A nanobody against a zinc-dependent hydrolase

How does a binder cover a surface where greasy side chains sit right beside charges and polar backbone? Burying the first pays, while burying the others without a partner costs. That is the problem on this mostly loop-built face of a Zn-dependent hydrolase, a beta-lactamase fold-like protein from Candidatus Jorgensenbacteria. Every structure and verdict here is computed, and no affinity is measured.

Here is the target: MIITYHGGNYFKIQSGEISFLIDPLNQRAFKGAAVAINTIKPSAVDFSDSSNGACFWIDHQGEYEKNGIHISGWSIGNENGIEKTAYLVDFDDVKFAILGHATGELPKDFIERFEGTDVMIVPAGGKPFIAQAELARFIRQIEPSIIIPSLFSDIGLFLKEFNGQDKPRAEEKFVFKKKDLTSGAMEIKHLEDKK

And here is the starting nanobody: QVQLVESGGGLVQPGGSLRLSCAASRSLSRFQLVGWYRQAPGKERESVASHGTVGRTSYADSVKGRFTISRDNAKNTVYLQMNSLKPEDTAVYYCTTLDTMELELSWGQGTQVTVSS

Predicted structure:
């Protein structure tokens, strides 16, 4: 699998010929993608262009399946006219937890719902997003193999909660196989904004 | 916080045209979305048209082919050209902006559009 970061909460996750998008920031992103999810509504990209059937998009809570990708979404609030959704995505036998644009405490039942997460994508910038101490407590209860920061200009507050790790260098992409992940390792993968 | 000021509303006959303007107090390039919503009496606010910083415009099905969203970056102004107006287009029209990094959705005070003979 290959994960690339494109700023904000915009990620592309690819396995073979299949890719899915998280919070894309431009309409060209939908070209060639099987699925796109938005953790925020309203979103930066117009979804009417995906109505061609080329990309299946999701912007609210529910249960979905497309091209062997399984998606579960749960609302995490509607604040100031902005609807927020967190997702669990099962893609090519890898479980991704996508916390999106979370601002407050996560629902208590998320500990059970996100059990067995391999890769967790988390808002690591602090205000206006979830307090980093609270985020770190949630991450430690789940113990994912990989943690990927999003929605940051500086990850210093996030890294402070994980004092046992040296500051990771920004990487261009994360390339991995499920079998090579160490369960519960909580390894931080700091991805470079690939504009 | 961004300030948004709408103008250009008024009374118009069916089949007429109006151009709404929205002046922003900050550069439009900072927003991931700029758009127009409307609210008719007794109804919920609905999206009419939107424009991302990169990419294509979006329109509600009820206004496609009649309305056009555009922008003038030099004036920090967003426009809504409304043609072939119908009585059901009668509403207060609101300009909106979304800053996804600040989680800020901003609204103007609105401008009234009335389509009536």
């Amino acid at each position: 699998m290959i994960i690339t970061y494109h700023g904000g909460n915009y990620f592309k996750i690819q396995s073979g010929e299949i890719s899915f998008l998280i919070d894309p920031l431009n309409q060209r992103a939908f070209k060639g993608a099987a699925v796109a999810i938005n953790t925020i509504k309203p979103s930066a990209v117009d979804f009417s262009d995906s109505s061609n059937g080329a990309c299946f998009w999701i912007d609210h809570q529910g249960e979905y399946e497309k091209n062997g990708i399984h998606i579960s979404g749960w609302s995490i609030g509607n604040e100031n006219g902005i609807e927020k959704t967190a997702y669990l995505v099962d893609f090519d036998d890898v479980k991704f937890a996508i916390l999106g644009h979370a601002t407050g405490e996560l629902p208590k039942d998320f500990i059970e719902r996100f059990e067995g997460t391999d890769v967790m994508i988390v808002p690591a910038g602090g205000k206006p997003f979830i307090a980093q101490a609270e985020l770190a407590r949630f991450i430690r209860q789940i113990e994912p193999s990989i943690i990927i920061p999003s929605l940051f200009s500086d990850i210093g507050l996030f890294l402070k909660e994980f004092n046992g790790q040296d500051k990771p260098r920004a990487e261009e992409k994360f390339v991995f196989k499920k079998k090579d992940l160490t369960s519960g390792a909580m390894e931080i993968k700091h991805l470079e904004d690939k504009k | 916080q961004v300030q948004l000021v709408e103008s250009g509303g008024g009374l118009v006959q069916p089949g007429g045209s109006l151009r709404l303007s929205c002046a922003a107090s900050r550069s439009l390039s900072r927003f991931q979305l700029v758009g127009w919503y409307r609210q008719a009496p007794g109804k919920e606010r609905e999206s009419v048209a939107s424009h991302g910083t990169v990419g294509r415009t979006s329109y509600a099905d009820s206004v496609k082919g009649r309305f056009t969203i555009s922008r003038d970056n030099a004036k920090n102004t967003v426009y809504l050209q409304m043609n072939s107006l119908k009585p059901e287009d009668t509403a207060v029209y609101y300009c909106t902006t979304l800053d996804t990094m600040e989680l800020e959705l901003s609204w103007g005070q609105g401008t009234q559009v009335t389509v009536s003979s």

We number sequentially along each chain. At the outset, the binder's CDR1 rests Gln32 on the target's Ala44, its CDR2 reaches the target's Asn26, Gln27, Asp46 and Asp49, and its CDR3 lays methionine and leucines on largely nonpolar patches. This design is the current lead, and each candidate is made from whichever design holds that place.

We begin with L33M+R56K+L103K, whose grip on the target is predicted to loosen. In the current lead, Leu33 grazes the target's Ser43 and Ala44, Arg56 forms a salt bridge with the target's Asp49, and Leu103 nestles against the target's His101, Pro128 and Phe129. The candidate has no reliable pose. A charged lysine among those rings is a plausible culprit, but the mutations cannot be judged separately.

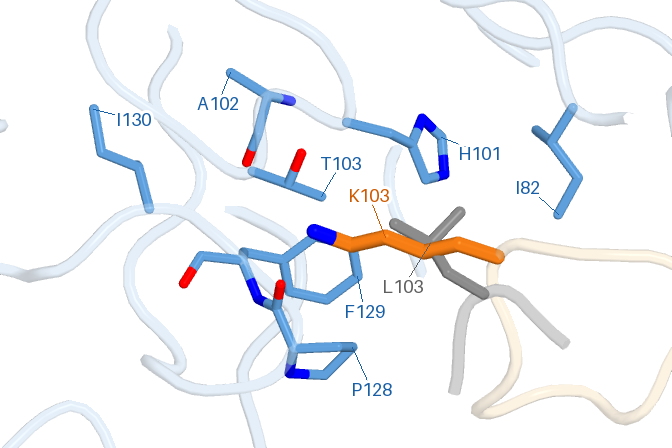
L103K laid onto the earlier design's pose near the target's His101, Pro128 and Phe129, with the old side chain gray, the new one orange and target residues blue. These views use one predicted model apiece and draw its polar contacts as dashes; the discussion ignores those that don't recur across predictions.

Think of E102S as a predicted downgrade to binding. The binder's Glu102, in CDR3, only brushes the target's Pro128, yet with serine the model finds no convincing complex. So light a contact does not explain the loss.

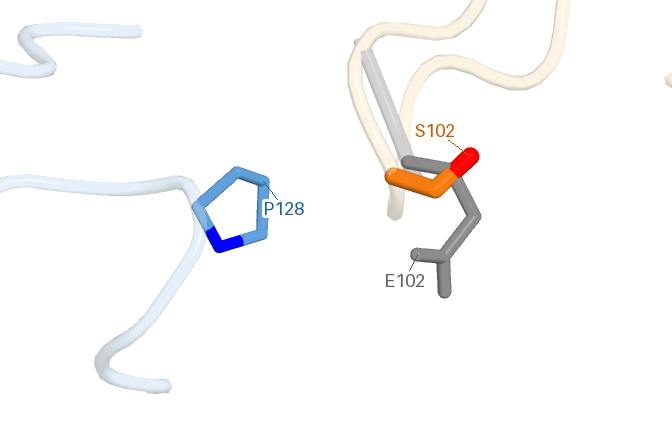
E102S beside the target's Pro128.

The binder with L103R is a weaker predicted hit than the current lead, and its placement becomes uncertain. Here position 103 changes alone. Leucine offers compact hydrocarbon to the target's His101, Pro128 and Phe129, whereas arginine brings a long, charged side chain that probably gives up too much water there.

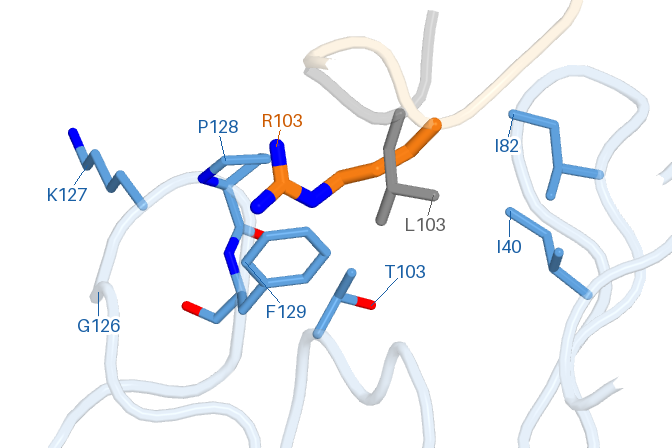
L103R laid onto the earlier design's pose near the target's Thr103, Pro128 and Phe129.

With G52I+G55E+L105F, the modelled grip loosens. The two CDR2 glycines lightly touch the target's Ala44 and Gln27, respectively, and Leu105 in CDR3 leans on the target's Pro42, Gly81 and Ile82. Every replacement adds bulk, which may crowd the interface or reshape a loop, but no dependable pose emerges to check that against.

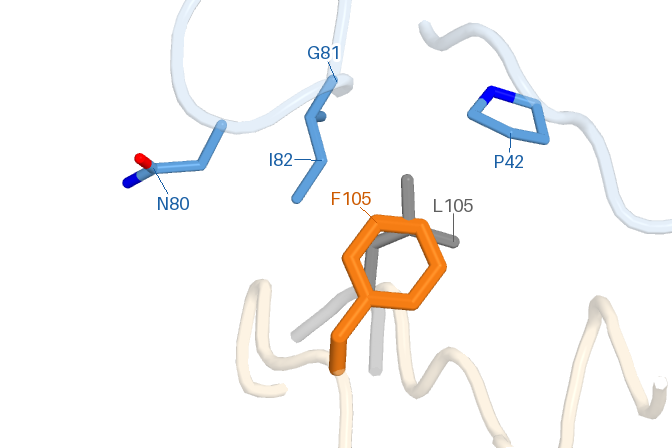
L105F with the target's Pro42, Gly81 and Ile82.

Count G55T+L103Y+E104W as a downgrade to predicted binding. Tyrosine replaces the leucine lying against the target's Pro128 and Phe129, while threonine and tryptophan replace residues that just skim the target's Gln27 and Ile82. Adjacent large aromatics could be hard for CDR3 to accommodate, though the model cannot place this candidate and no single mutation can be blamed.

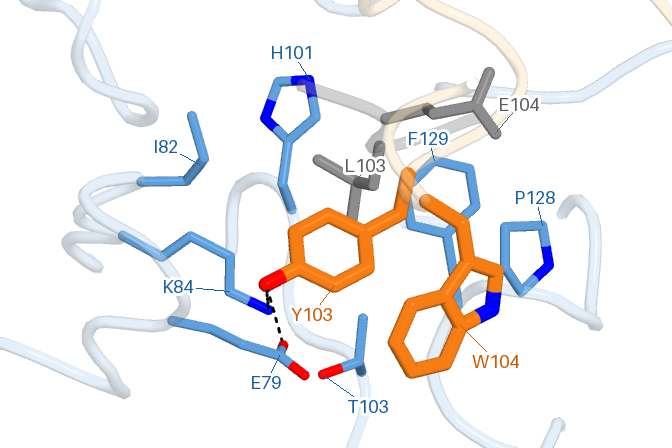
L103Y and E104W among the target's Ile82, His101, Pro128 and Phe129.

The binder with G55Q+T57N+L105E is a stronger predicted hit and becomes the current lead, with all three mutations carried forward. In CDR2, Gln55 grazes the target's Gln27 much as glycine did, and Asn57 makes a backbone hydrogen bond to the target's Ser50, where threonine had no steady partner. Glu105 gives up the leucine's packing and only brushes the target's Ile82.

Notice that the whole pose shifts. The binder's Ser50 now meets the target's Val45, and the binder's Thr53 lies against the target's Leu25 while hydrogen bonding to the backbone of neighbouring Pro24. The gain may come from this reseating, and we cannot credit any one mutation.

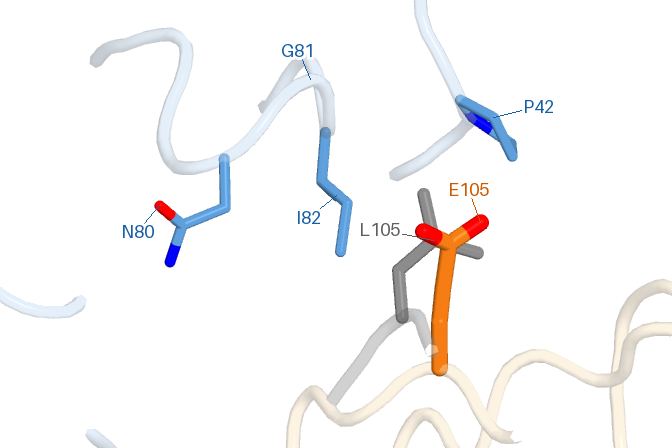
L105E with the target's Pro42, Asn80, Gly81 and Ile82.

The predicted grip of the Q32L variant neither tightens nor loosens appreciably, so we keep glutamine. Leucine turns glancing CDR1 contacts into real packing against the target's Asp23, Leu25 and Ile40. However, the binder's Arg56 leaves the target's Phe47 and Trp57, Gln55 takes its place, and Asn57 loses its hydrogen bond. The gains and losses seem to cancel.

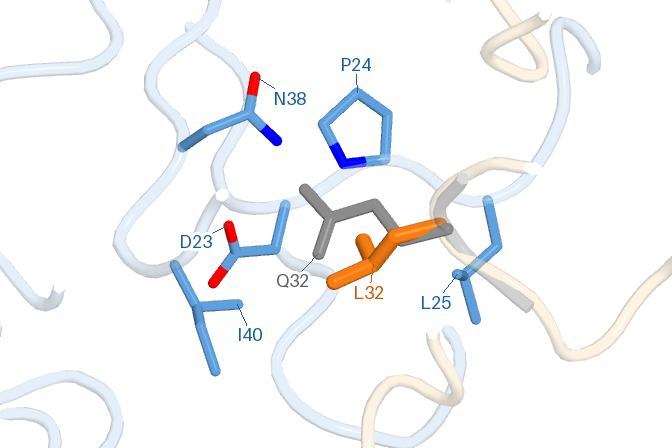
Q32L with the target's Asp23, Leu25 and Ile40.

Think of T53P as a downgrade in computed binding. Threonine in this CDR2 position both packs against the target's Pro24 and Leu25 and hydrogen bonds to the Pro24 backbone. Proline has no donor to offer, and it only grazes these residues. Nearby, the binder's Val54, Asn57 and Ser58 lose contacts too, and new ones from its Arg30 apparently do not compensate.

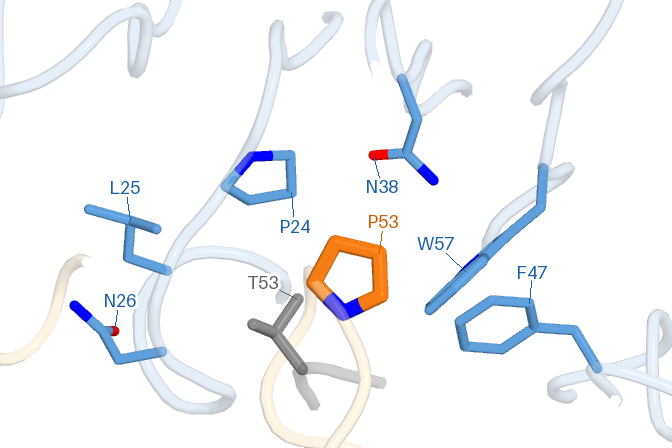
T53P with the target's Pro24, Leu25 and Asn26.

The binder with Q32E+G52R+N57L is a far weaker predicted hit, with no trustworthy pose. Glutamate puts negative charge where Gln32 approaches the target's Asp23, arginine adds bulk where Gly52 skims the target's Phe47, and leucine replaces the asparagine bonded to the target's Ser50. Repulsion and crowding are both reasonable suspects, but this candidate cannot separate them.

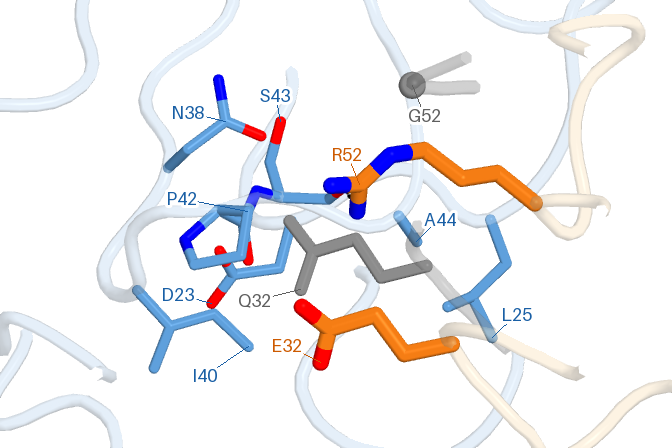
Q32E and G52R with the target's Asp23, Leu25, Ile40 and Ala44.

For L33R+R56K+L103F, the predicted grip loosens sharply, and the model settles on no clear arrangement. All three original residues are packing in the current lead: Leu33 on the target's Pro42 and Phe47, Arg56 on its Phe47 and Trp57, and Leu103 on its His101, Pro128 and Phe129. Arginine at 33 would bring charge to a nonpolar spot, and lysine lacks arginine's flat group for lying against rings. Whether phenylalanine alone would suit 103 stays open.

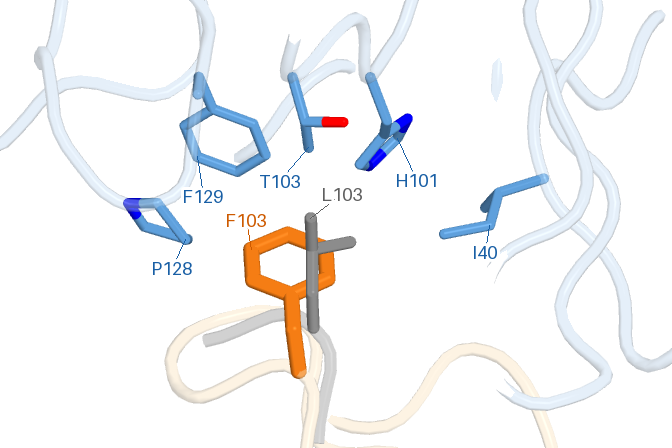
L103F laid onto the earlier design's pose near the target's His101, Pro128 and Phe129.

Consider F31I a large downgrade to predicted binding. The binder's Phe31 makes only slight contact with the target's Leu25, yet isoleucine leaves the complex without a credible pose. The contacts do not account for this. Perhaps the ring supports the shape of CDR1.

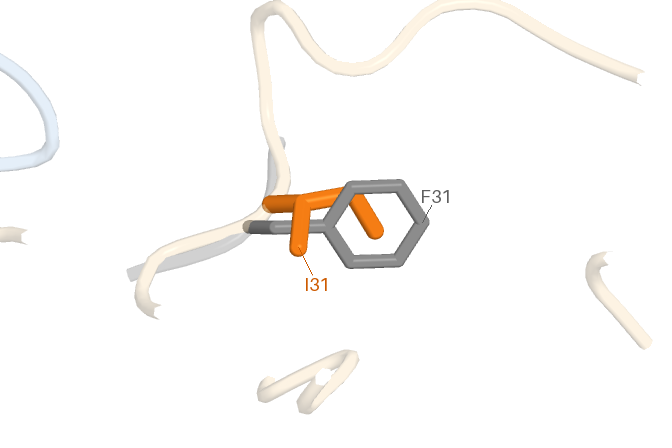
F31I, with no target residue close enough to be drawn.

The binder with V54A is a stronger predicted hit, and it takes over as the current lead. Valine rested on the target's Gln27, Phe30 and Trp57. Alanine keeps Phe30 and Trp57, adds the target's Pro24 and Asn26, and uses its backbone to hydrogen bond with the Pro24 backbone and with Gln27. The smaller side chain probably lets CDR2 draw close enough for the main chains to pair. Elsewhere, the binder's framework Ser47 reaches the target's Ala44, while Asn57 loses its hydrogen bond.

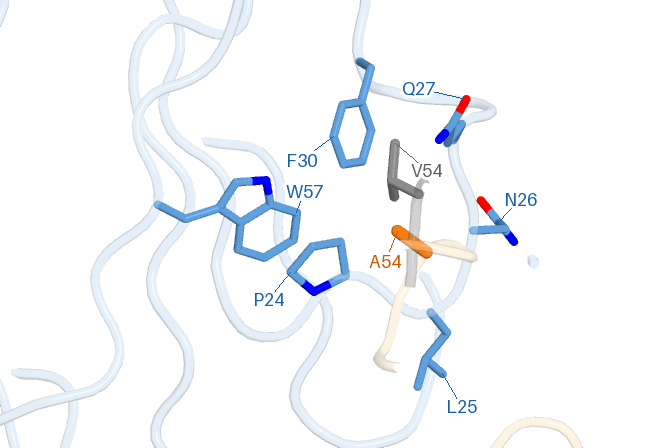
V54A with the target's Pro24, Asn26, Gln27, Phe30 and Trp57.

The modelled grip of the L33N variant loosens greatly. The binder's Leu33 sits on the nonpolar ring of the target's Pro42, and with asparagine no firm pose survives. The two side chains are similar in size, so the likely trouble is a polar amide where hydrocarbon fits.

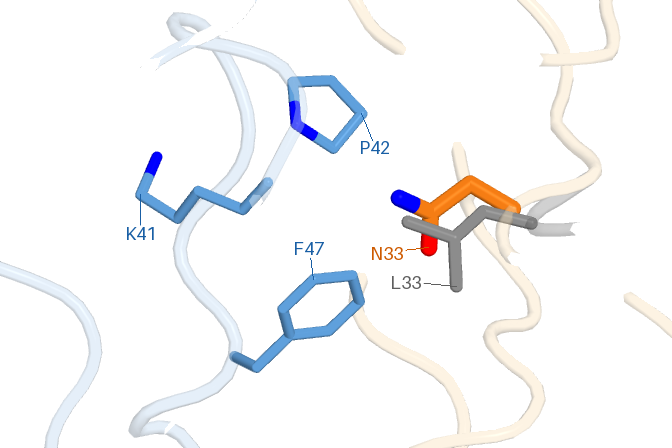
L33N laid onto the earlier design's pose near the target's Pro42 and Phe47.

Think of S58N+M101W+L103S as a steep downgrade in predicted binding. In the current lead, Ser58 hydrogen bonds to the backbone of the target's Asp46 and touches Phe47, Met101 lies on the target's Leu151, and Leu103 covers its Pro128 and Phe129. The first two grow, and the third becomes small and polar. Any of these changes could spoil the fit, and the model offers no secure placement to tell us which.

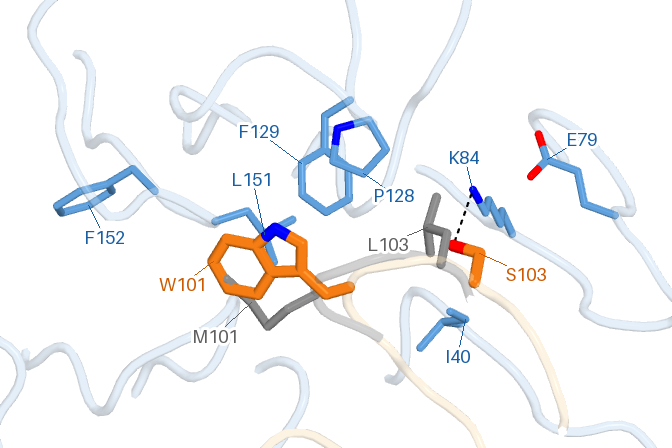
M101W and L103S with the target's Pro128, Phe129, Leu151 and Phe152.

The binder with R56V is a much weaker predicted hit. Arginine hydrogen bonds to the target's Ser50 and lies against Trp57. Valine still packs, on the target's Phe47 and Trp57, but has neither the reach nor the donors for that bond. CDR1 contacts also rearrange, with Arg30 and Phe31 losing partners while Gln32 gains some. Hydrophobic contact alone appears insufficient at 56.

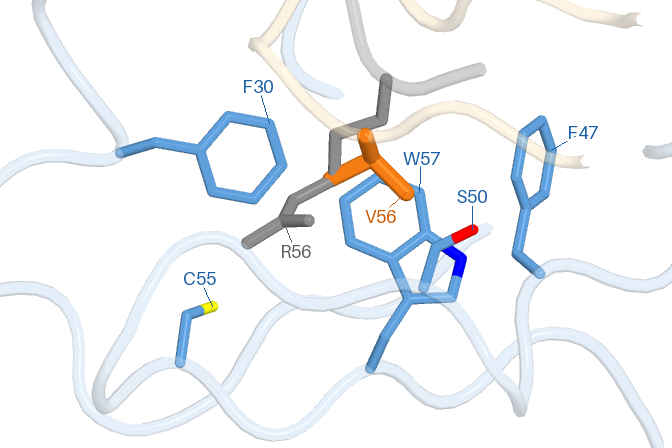
R56V with the target's Phe47, Ser50 and Trp57.

With N57T, the predicted grip tightens, and this candidate becomes the current lead. The mutation restores the starting residue. Asparagine no longer has a steady partner, and threonine itself only brushes the target's Phe47 and Ser50. The benefit seems indirect: the binder's Gln32 and Leu98 gain packing on the target's Ile40, and Leu33 on its Val45, although the binder's Arg30 loses contacts, including a salt bridge to the target's Asp193. A residue that arrives in a successful combination need not suit later designs.

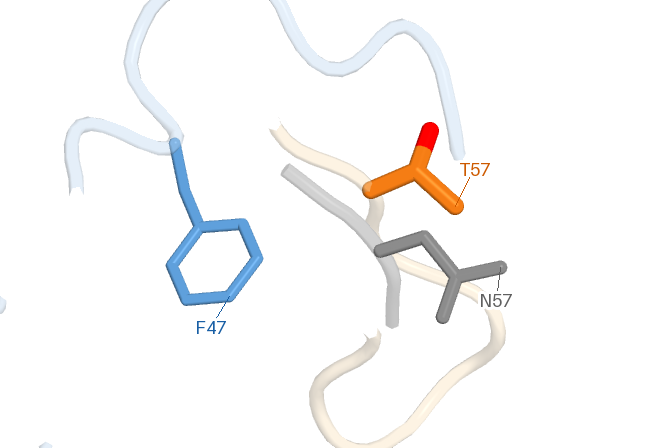
N57T beside the target's Phe47.

Regard L103E as a major downgrade to predicted binding. Leucine fits against the target's His101, Thr103, Pro128 and Phe129, and glutamate leaves the complex with no well-defined pose. Since arginine also fared poorly here on its own, this patch seems to disfavor charge of either sign.

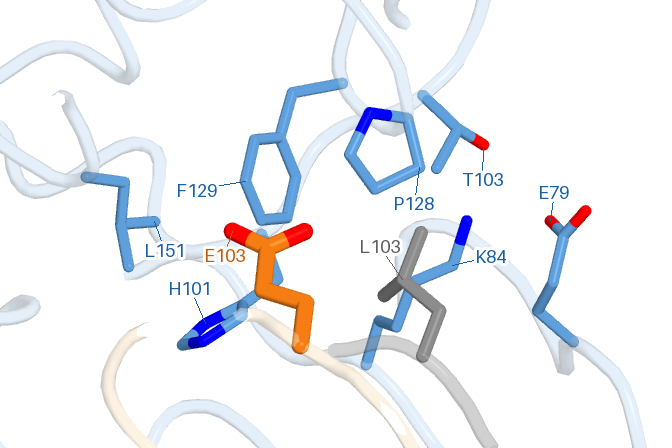
L103E laid onto the earlier design's pose near the target's His101, Thr103, Pro128 and Phe129.

The best design overall is therefore the N57T candidate, which differs from the start by V54A+G55Q+L105E. Its predicted binding is far better than the starting design's, and its interface is modelled with confidence.

Here is its sequence: QVQLVESGGGLVQPGGSLRLSCAASRSLSRFQLVGWYRQAPGKERESVASHGTAQRTSYADSVKGRFTISRDNAKNTVYLQMNSLKPEDTAVYYCTTLDTMELEESWGQGTQVTVSS

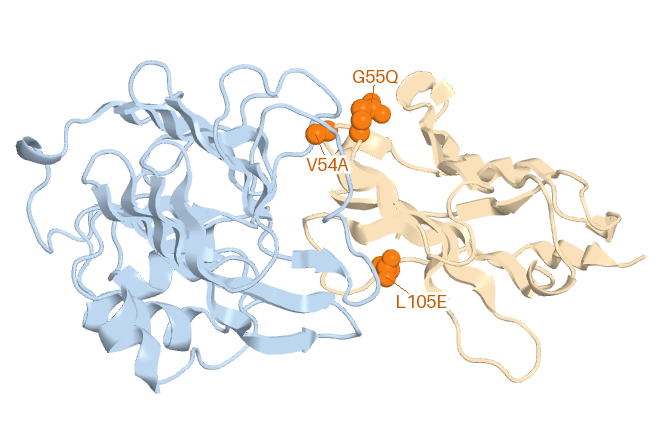
The whole final complex, with the target pale blue, the binder pale orange and the side chains that differ from the start as orange spheres.

So what does this target want? The predictions favor leucine on two nonpolar patches, with the binder's Leu33 on the target's Pro42, Val45 and Phe47, and its Leu103 on the target's His101, Thr103, Pro128 and Phe129. The binder's Leu98 and Met101 extend that cover to the target's Ile40, Ile82, Leu151 and Phe152, though neither is tested alone.

In CDR2, they favor a close approach with polar groups paired. Thr53 hydrogen bonds to the target's Pro24 backbone, little Ala54 now pairs main chains with the target's Asn26, and Ser58 bonds to its Asp46 backbone. Position 56 suits arginine, which in the best design lies on the target's Phe47 and Trp57 and forms a salt bridge with Asp59. Threonine is preferred to asparagine at 57, while position 32 accepts glutamine or leucine. Gln55 and Glu105 are retained, but their separate worth is unknown.

The predictions disfavor charge at the binder's position 103, a polar amide at 33, proline at 53 and a short hydrophobic residue at 56. They also advise caution with Phe31 and Glu102, which hardly touch the target when tested, yet whose replacement costs the model its pose.